# Side-chain swaps in a nanobody against a DUF2442 protein

The target is a DUF2442 domain-containing protein from Xanthobacter.

Target sequence: MDYEAAREQGEARLRGPRAESAFFDPACVRLVIRLTDGAVLELVPSDVQGLERATPAELAEIELEPFGLALHFPKLNADLYVPALAQGVFGSASWMADRARRRPPADL

Starting nanobody, the first parent: QVQLQESGGGLVQAGGSLRLSCAASGNIFNIAVMGWYRQAPGKEREFVASIFSNGETNYADSVKGRFTISRDNAKNTVYLQMNSLKPEDTAVYYCAVLQLSGENILHAPSYWGQGTQVTVSS

Structure prediction before any mutation:
């Protein structure tokens, strides 16, 4: 695959749905993201790189950053790309590989 | 850090045209999306147009057919050609960018310009 084709393919995957709204539910320990296509993502903060040690207070404040494509957590100074979350990308490849090794198979 | 500098705003009569520019400088690696918002007095900031690095565009319904967004990736500059301007287009126009951090596409800091005034007289 040449450079231009690889670049275009990567950028196509990045154009996914935008966030319409997002909030953190401390009772269920879930980050809830409603997408513009009607889908809802429910994420456990410890499964997401950058949120794994966040407190409920730090997760409670969420801003939709430009174009609805990012979530900003001002108390954490963290920014998450929504199309990546919608595609199951929750961290770098190495981070996700390390996390998969730490999870017992019976939990899956 | 990314710094954004808008230019091209001004006063124009209804039906006229303006072209806005916004140049990104600093750490300009991997700027995936560039675009424009606007804010009229007493109103919330609203989306106008965006363009991905591959050239794909998105427009607010209120500007479709009148505004054209374009981008020069080599210069990390986004443009907004505004035609058939109406008094309701009067606002401060803000450039915005979304940068993907390194190889980790999950992390996506964003940056905003300081804005340029567009005033359309009737």
């Amino acid at each position: 695959m040449d450079y231009e084709a690889a670049r275009e393919q990567g950028e196509a995957r990045l154009r996914g749905p935008r966030a319409e709204s997002a909030f953190f539910d401390p009772a269920c320990v879930r980050l809830v993201i409603r997408l513009t296509d009607g889908a809802v993502l429910e994420l456990v903060p410890s499964d997401v790189q950058g949120l794994e040690r966040a407190t409920p207070a730090e997760l409670a404040e969420i801003e939709l950053e430009p174009f609805g494509l990012a979530l900003h957590f001002p108390k954490l100074n963290a920014d998450l790309y929504v199309p990546a979350l919608a595609q199951g990308v929750f961290g770098s490849a190495s981070w996700m590989a390390d996390r998969a090794r730490r999870r017992p198979p019976a939990d899956l | 850090q990314v710094q954004l500098q808008e230019s091209g705003g001004g006063l124009v009569q209804a039906g006229g045209s303006l072209r806005l520019s916004c140049a990104a400088s600093g750490n300009i690696f991997n700027i995936a999306v560039m675009g424009w918002y606007r804010q009229a007095p007493g109103k919330e900031r609203e989306f106008v147009a965006s363009i991905f690095s591959n050239g794909e565009t998105n427009y607010a319904d209120s500007v479709k057919g009148r505004f054209t967004i374009s981008r020069d990736n080599a210069k990390n500059t986004v443009y907004l050609q505004m035609n058939s301007l109406k008094p309701e287009d009067t606002a401060v126009y803000y450039c915005a960018v979304l940068q993907l951090s390194g190889e980790n596409i999950l992390h996506a800091p964003s940056y905003w310009g300081q804005g340029t005034q567009v005033t359309v007289s009737s």

All structures and binding outcomes here are computed predictions, not measurements.

## F52W/L106R/S110K

Binder F52 touches target R15 and L69, L106 lies against target L80, L85 and F90, and S110 hydrogen-bonds to target E65. Do these swaps make a better binder?

Result: No, a far worse one is predicted, with no reliable pose. Placing charge among hydrophobic residues at 106 may contribute.

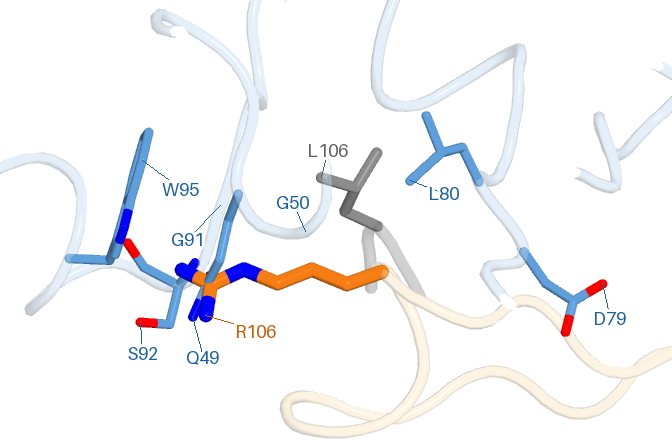
L106R overlaid on the parent's pose near target Q49 and L80, with the old side chain gray, the new orange and target residues blue. Throughout, dashed lines are the polar contacts of just the one model drawn; the text goes by what most predictions agree on, which may be fewer bonds.

## N54E/V97M/H107R

The old residues only graze the target: N54 at E11 and R15, V97 at P66, H107 at D79. How does binding strength respond?

Result: Predicted strength falls sharply. No dependable pose emerges, and such faint contacts don't explain why.

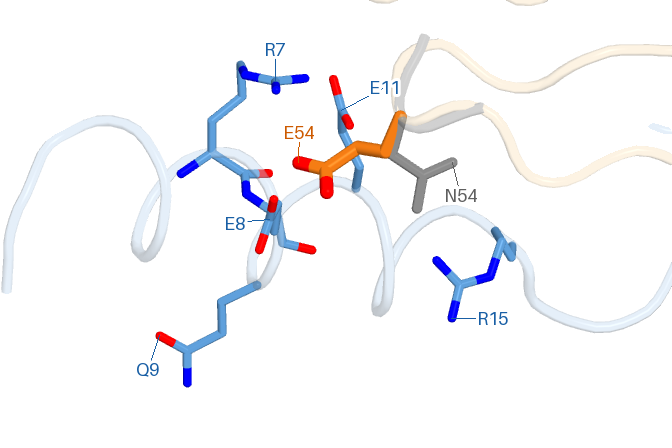
N54E overlaid on the parent's pose near target E11 and R15.

## G35N/L98I/L106I

Binder G35 skims target F67, L98 meets target L69 and Y81, and L106 occupies the target's L80, L85 and F90 patch. Keep this mutant or drop it?

Result: Drop it; modelled binding suffers. Both isoleucines retain their contacts, but binder V33, S50 and A96 lose target F67, which N35 may displace.

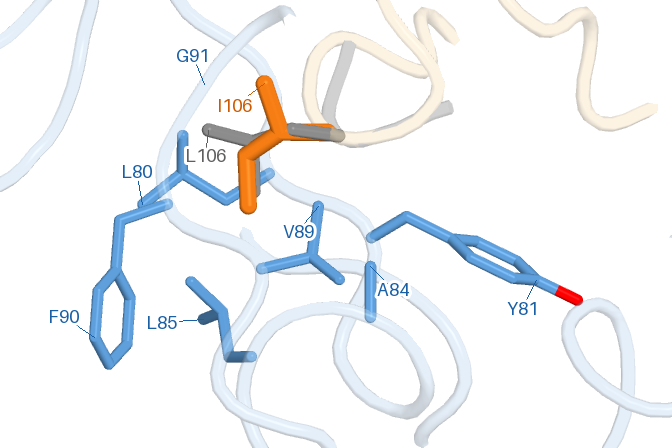
L106I beside target L80, L85 and F90.

## S53M/L98W/A108F

Binder S53 hydrogen-bonds to target E11, L98 and A108 touch target Y81, and A108 pairs backbones with target D79. Stronger or weaker?

Result: Much weaker in the prediction, without a trustworthy pose. The larger side chains may not fit.

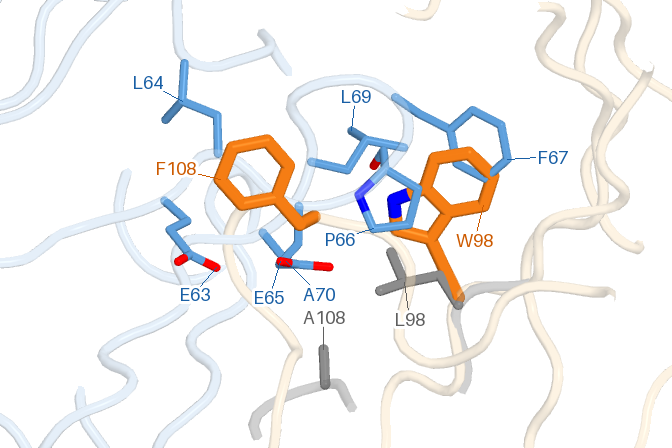
L98W/A108F overlaid on the parent's pose near target E65, L69 and A70.

## F52Y/N104H/L106P

Binder F52 meets target R15 and L69, N104 hydrogen-bonds to target Q49, and L106 pairs backbones with target Y81. What's the verdict?

Result: Unfavorable, with far weaker predicted binding and an uncertain pose. Proline lacks a backbone NH, which could disturb the pairing.

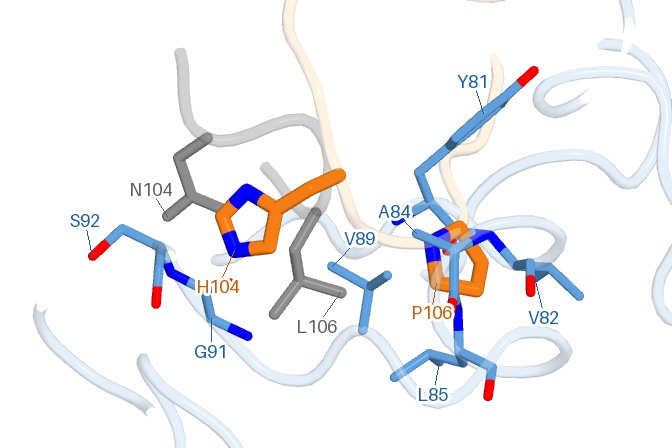
N104H/L106P overlaid on the parent's pose near target Y81 and S92.

## F29P/I105P/S110A

Binder F29 has no lasting contact, I105 touches target L14, A84 and V89, and S110 hydrogen-bonds to target E65. Is this mutant a better binder?

Result: Yes, a far better one is predicted, and it becomes the parent. P105 keeps only target V89 and A110 only target P66, while binder Y37, L98 and N104 gain contacts. The prolines may stiffen their loops favorably, though no swap is isolated.

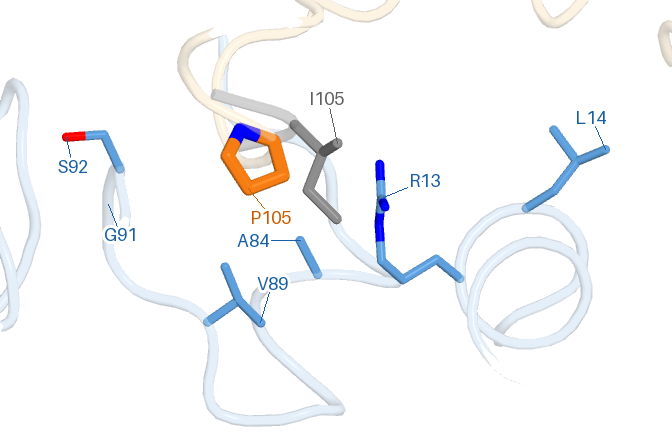
I105P near target L14, A84 and V89.

## N54D/H107F/P109R

Binder N54 now rests on target L14, while H107 and P109 brush target D79. What happens to binding strength?

Result: Computed strength increases, and this becomes the parent. D54 forms a salt bridge with target R15, and F107 covers target Q49, G50 and L80. Either could help; R109 makes only glancing contact.

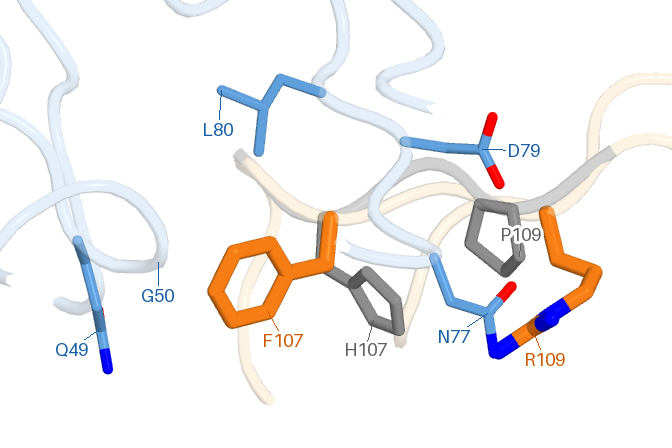
H107F/P109R near target Q49, D79 and L80.

## M34F/F52W/F107A/A110L

Binder M34 grazes target F67, F52 touches target L14, R15 and L69, F107 covers target Q49, G50 and L80, and A110 meets target P66. Keep or drop?

Result: Drop it; predicted binding suffers badly. A107 gives up the ring's packing, and binder F47 and S50 lose target F67, probably outweighing L110's added contacts.

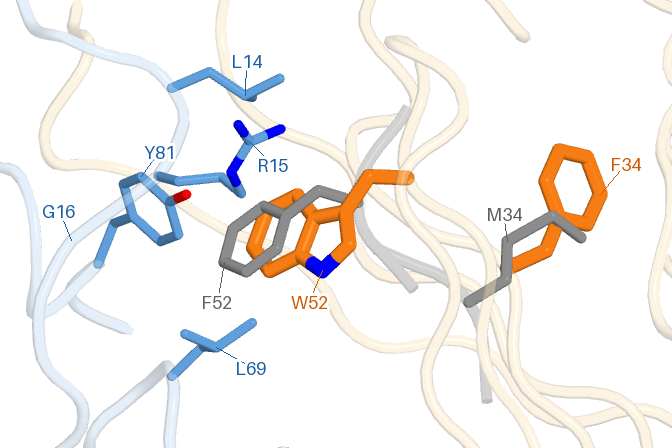
M34F/F52W with target L14, R15 and L69.

## G35Q/S50K/D54P

Binder G35 skims target F67, S50 rests against it, and D54 pairs with target R15. Is binding stronger or weaker?

Result: Far weaker, as modelled. The pose shifts, the salt bridge disappears, and binder Y37 loses its hydrogen bond to target F67. Longer side chains likely crowd that ring.

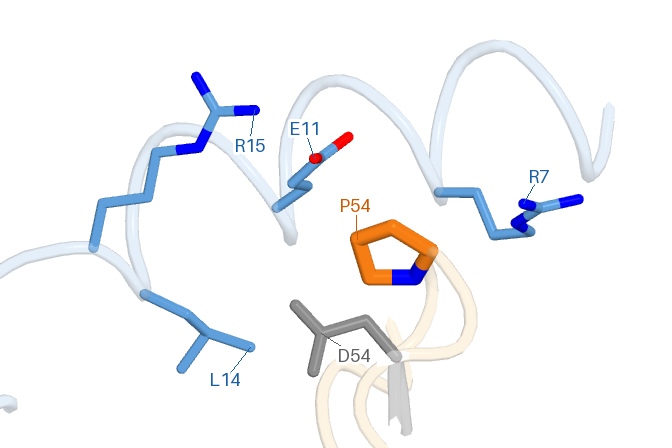
D54P near target E11 and R15.

## I28T/A32L/V33I/N58D

Binder I28 has no stable contact, A32 brushes target L14 and Y81, V33 touches target F67 and L69, and N58 grazes target R18. What's the binding verdict?

Result: Favorable: stronger predicted binding, and a new parent. L32 settles against target Y81 and I33 keeps valine's partners. Fuller hydrophobic packing may offset binder E56's lost salt bridge to target R15.

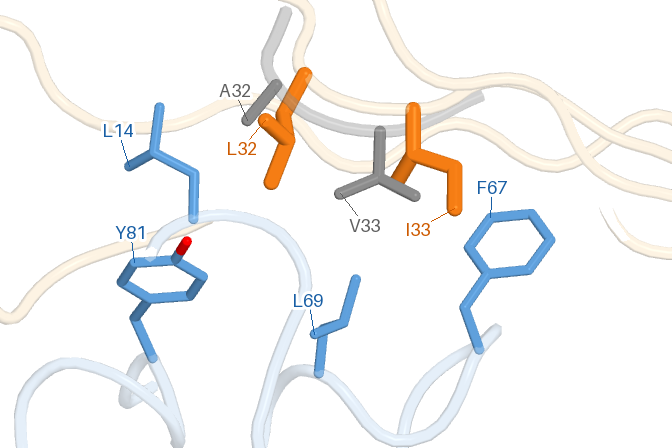
A32L/V33I beside target F67, L69 and Y81.

## I33W/L106F/R109K

Binder I33 touches target F67 and L69, L106 fills its hydrophobic patch, and R109 now bonds with target N77 and D79. Does this make a better binder?

Result: No, a worse one is predicted. Both rings add contacts, but K109 keeps only the salt bridge to target D79. Binder Y37 and S50 lose packing against target F67, perhaps crowded by W33.

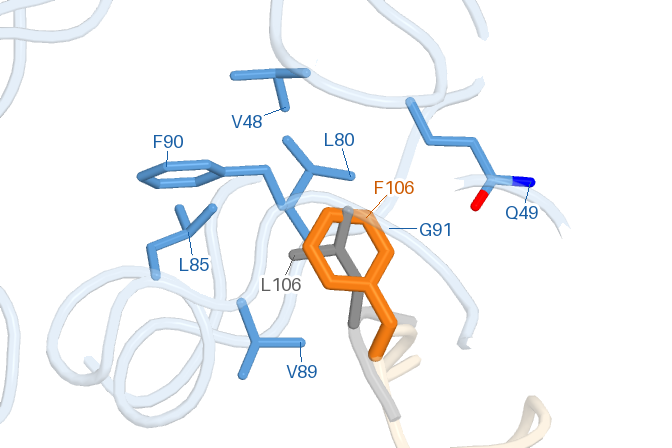
L106F among target L80, L85, V89 and F90.

## L32N/L98Y/F107W

Binder L32 meets target Y81, L98 touches target L69 and A70, and F107 covers target Q49 and L80. What is the impact on binding?

Result: Expected strength drops steeply. N32 and Y98 add hydrogen bonds, but binder A108 loses its backbone pairing with target D79, suggesting the bigger rings displace the loop.

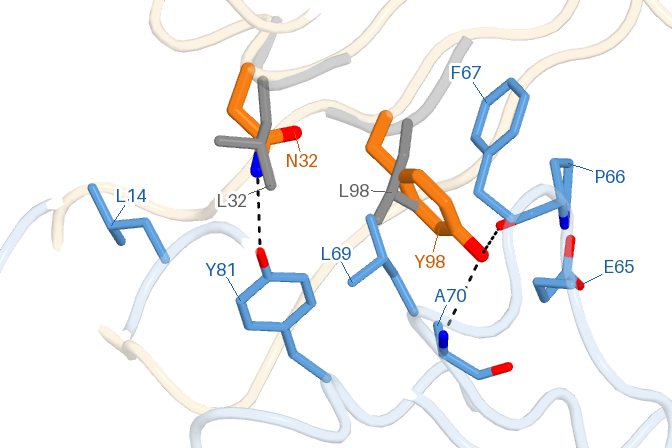
L32N/L98Y near target P66, A70 and Y81.

## F52W/E56Q/A96W/A110K

Binder F52 and E56 lean on target R15, A96 on target P66 and F67, and A110 on target E65 and P66. Is this mutant worth keeping?

Result: No; computed binding suffers greatly. K110 gains a salt bridge to target E65, but binder I33, Y37 and W96 lose target F67. Tryptophan probably overfills position 96.

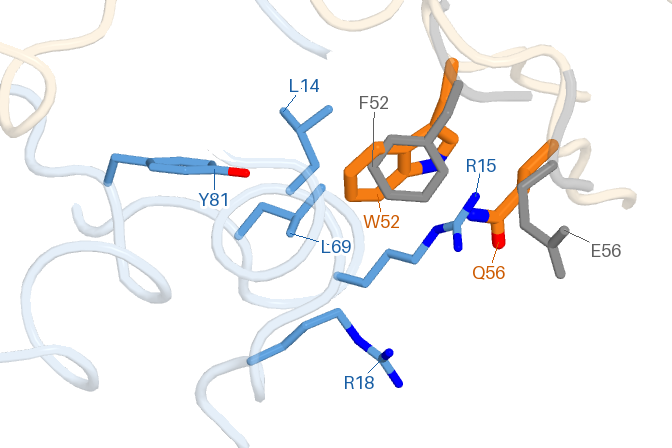
F52W/E56Q near target R15, R18 and L69.

## D58N/N104S/L106G/F107E

Binder D58 has no persistent contact, N104 hydrogen-bonds to target Q49 and S92, and L106 and F107 both cover target Q49 and L80. Stronger or weaker?

Result: Much weaker, by prediction. G106 keeps its backbone bond, but packing at 106 and 107 vanishes, suggesting backbone pairing alone is insufficient.

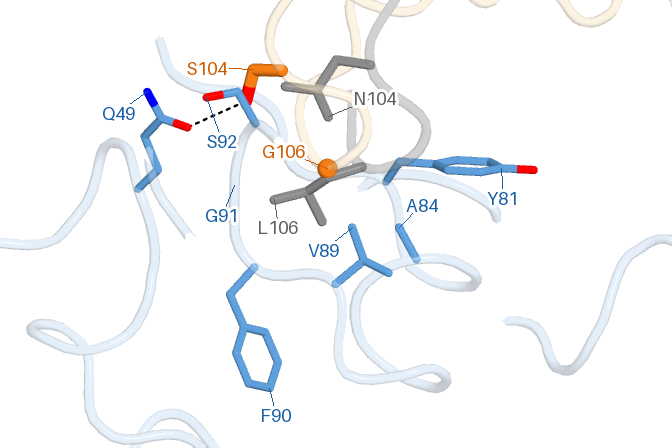
N104S/L106G near target Q49, Y81 and F90.

## A96P/L100I/N104S

Binder A96 touches target P66 and F67, L100 meets target Y81, and N104 hydrogen-bonds to target Q49 and S92. What's the verdict here?

Result: Unfavorable: weaker modelled binding. P96 and I100 keep their partners, while S104 hydrogen-bonds to the backbone of target G91 instead, possibly a poorer anchor.

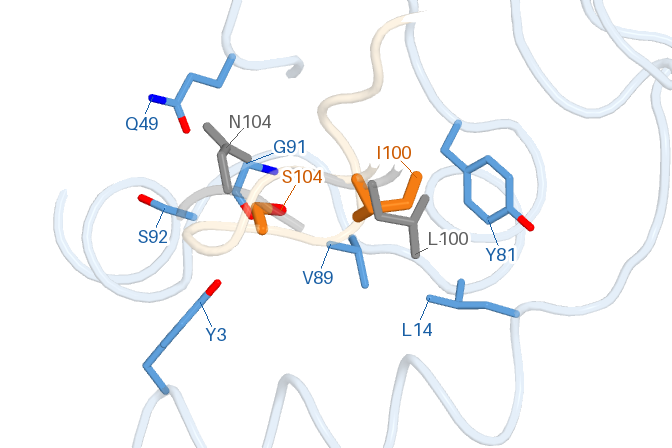
L100I/N104S near target Y81, G91 and S92.

## I33Y/N104Y/L106P

Binder I33 touches target F67 and L69, N104 bonds with target Q49 and S92, and L106 sits in its hydrophobic patch. Do these swaps improve the binder?

Result: No, predicted binding is far worse. Y33 loses target F67, Y104 has no lasting contact, and P106 loses target L80 and L85. Each loss may contribute.

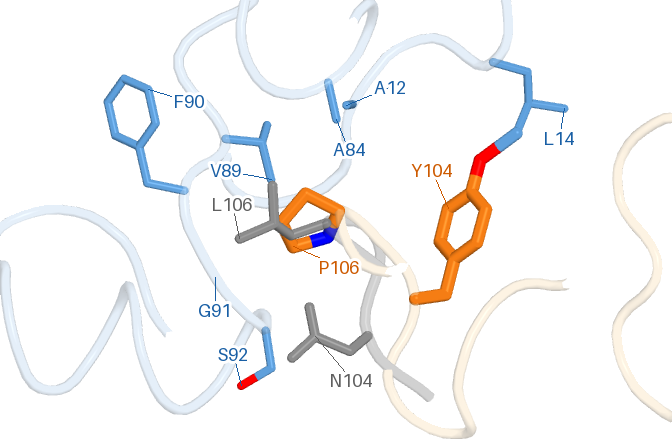
N104Y/L106P near target F90, G91 and S92.

## L100V/L106H/R109Y

Binder L100 meets target Y81, L106 reaches target L80 and L85, and R109 bonds with target N77 and D79. How does binding strength change?

Result: Computed strength decreases sharply. Those side-chain contacts largely disappear. H106 hydrogen-bonds to the backbones of target Q49 and F90, apparently too little compensation.

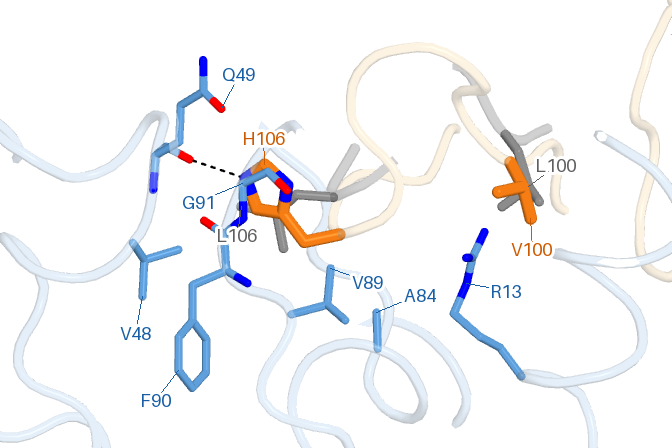
L100V/L106H with target Q49, F90 and G91.

## I33P/G35L/L98F

Binder I33 rests on target F67 and L69, G35 skims that F67, and L98 meets target L69 and A70. Keep it or drop it?

Result: Drop it; expected binding suffers heavily. L35 and F98 add packing, but P33 loses target F67 and binder Y37 loses its hydrogen bond there. Added bulk may unseat the target loop.

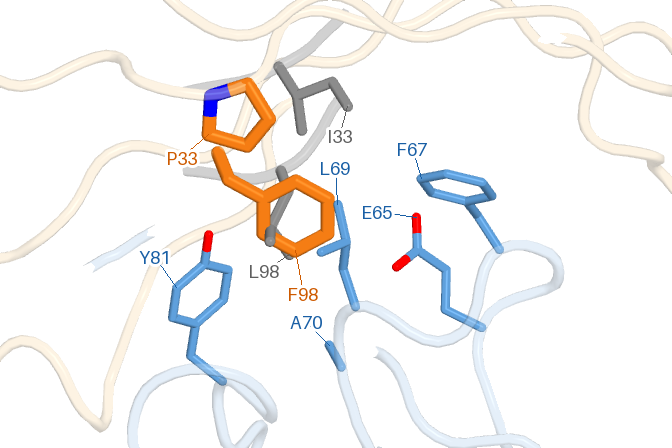
I33P/L98F near target F67, L69 and Y81.

## What this target wants

The best design carries F29P/I105P/S110A, N54D/H107F/P109R and I28T/A32L/V33I/N58D. It has a confidently modelled interface and is predicted to bind far better than the start.

Final sequence: QVQLQESGGGLVQAGGSLRLSCAASGNTPNILIMGWYRQAPGKEREFVASIFSDGETDYADSVKGRFTISRDNAKNTVYLQMNSLKPEDTAVYYCAVLQLSGENPLFARAYWGQGTQVTVSS

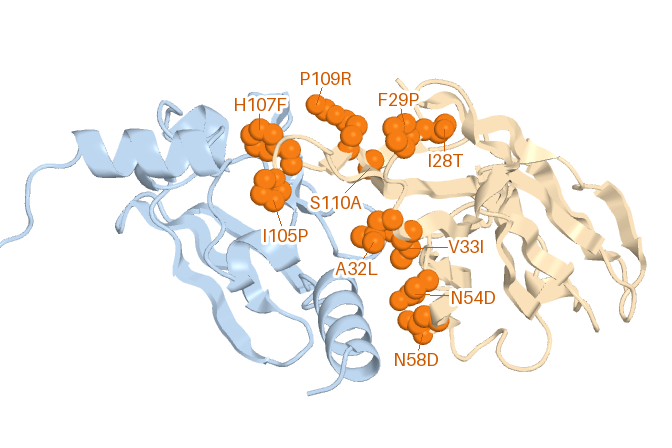
The final complex, target pale blue and binder pale orange, with side chains changed from the start as orange spheres.

Because swaps come in groups, preferences at single positions are inferences. Around target P66, F67 and L69, the predictions favor a snug cradle: binder Y37, F47, F52 and W112, medium aliphatic I33 and L98, and small G35, S50, A96 and A110.

Along target D79 to Y81, they favor backbone pairing through binder L106 and A108, with leucine at 106 filling the hydrophobic patch, phenylalanine at 107, and leucines at 32 and 100 against target Y81. Proline at 105 may steady this loop. The favored polar anchors are binder N104 for target Q49 and S92, D54 for target R15, and R109 for target N77 and D79.

The predictions disfavor crowding target F67, aromatics at binder 98, larger rings at 52, long side chains at 110, and every tested replacement of N104 or L106. Extra contacts appear to be a poor trade when they disturb the cradle or the backbone pairing.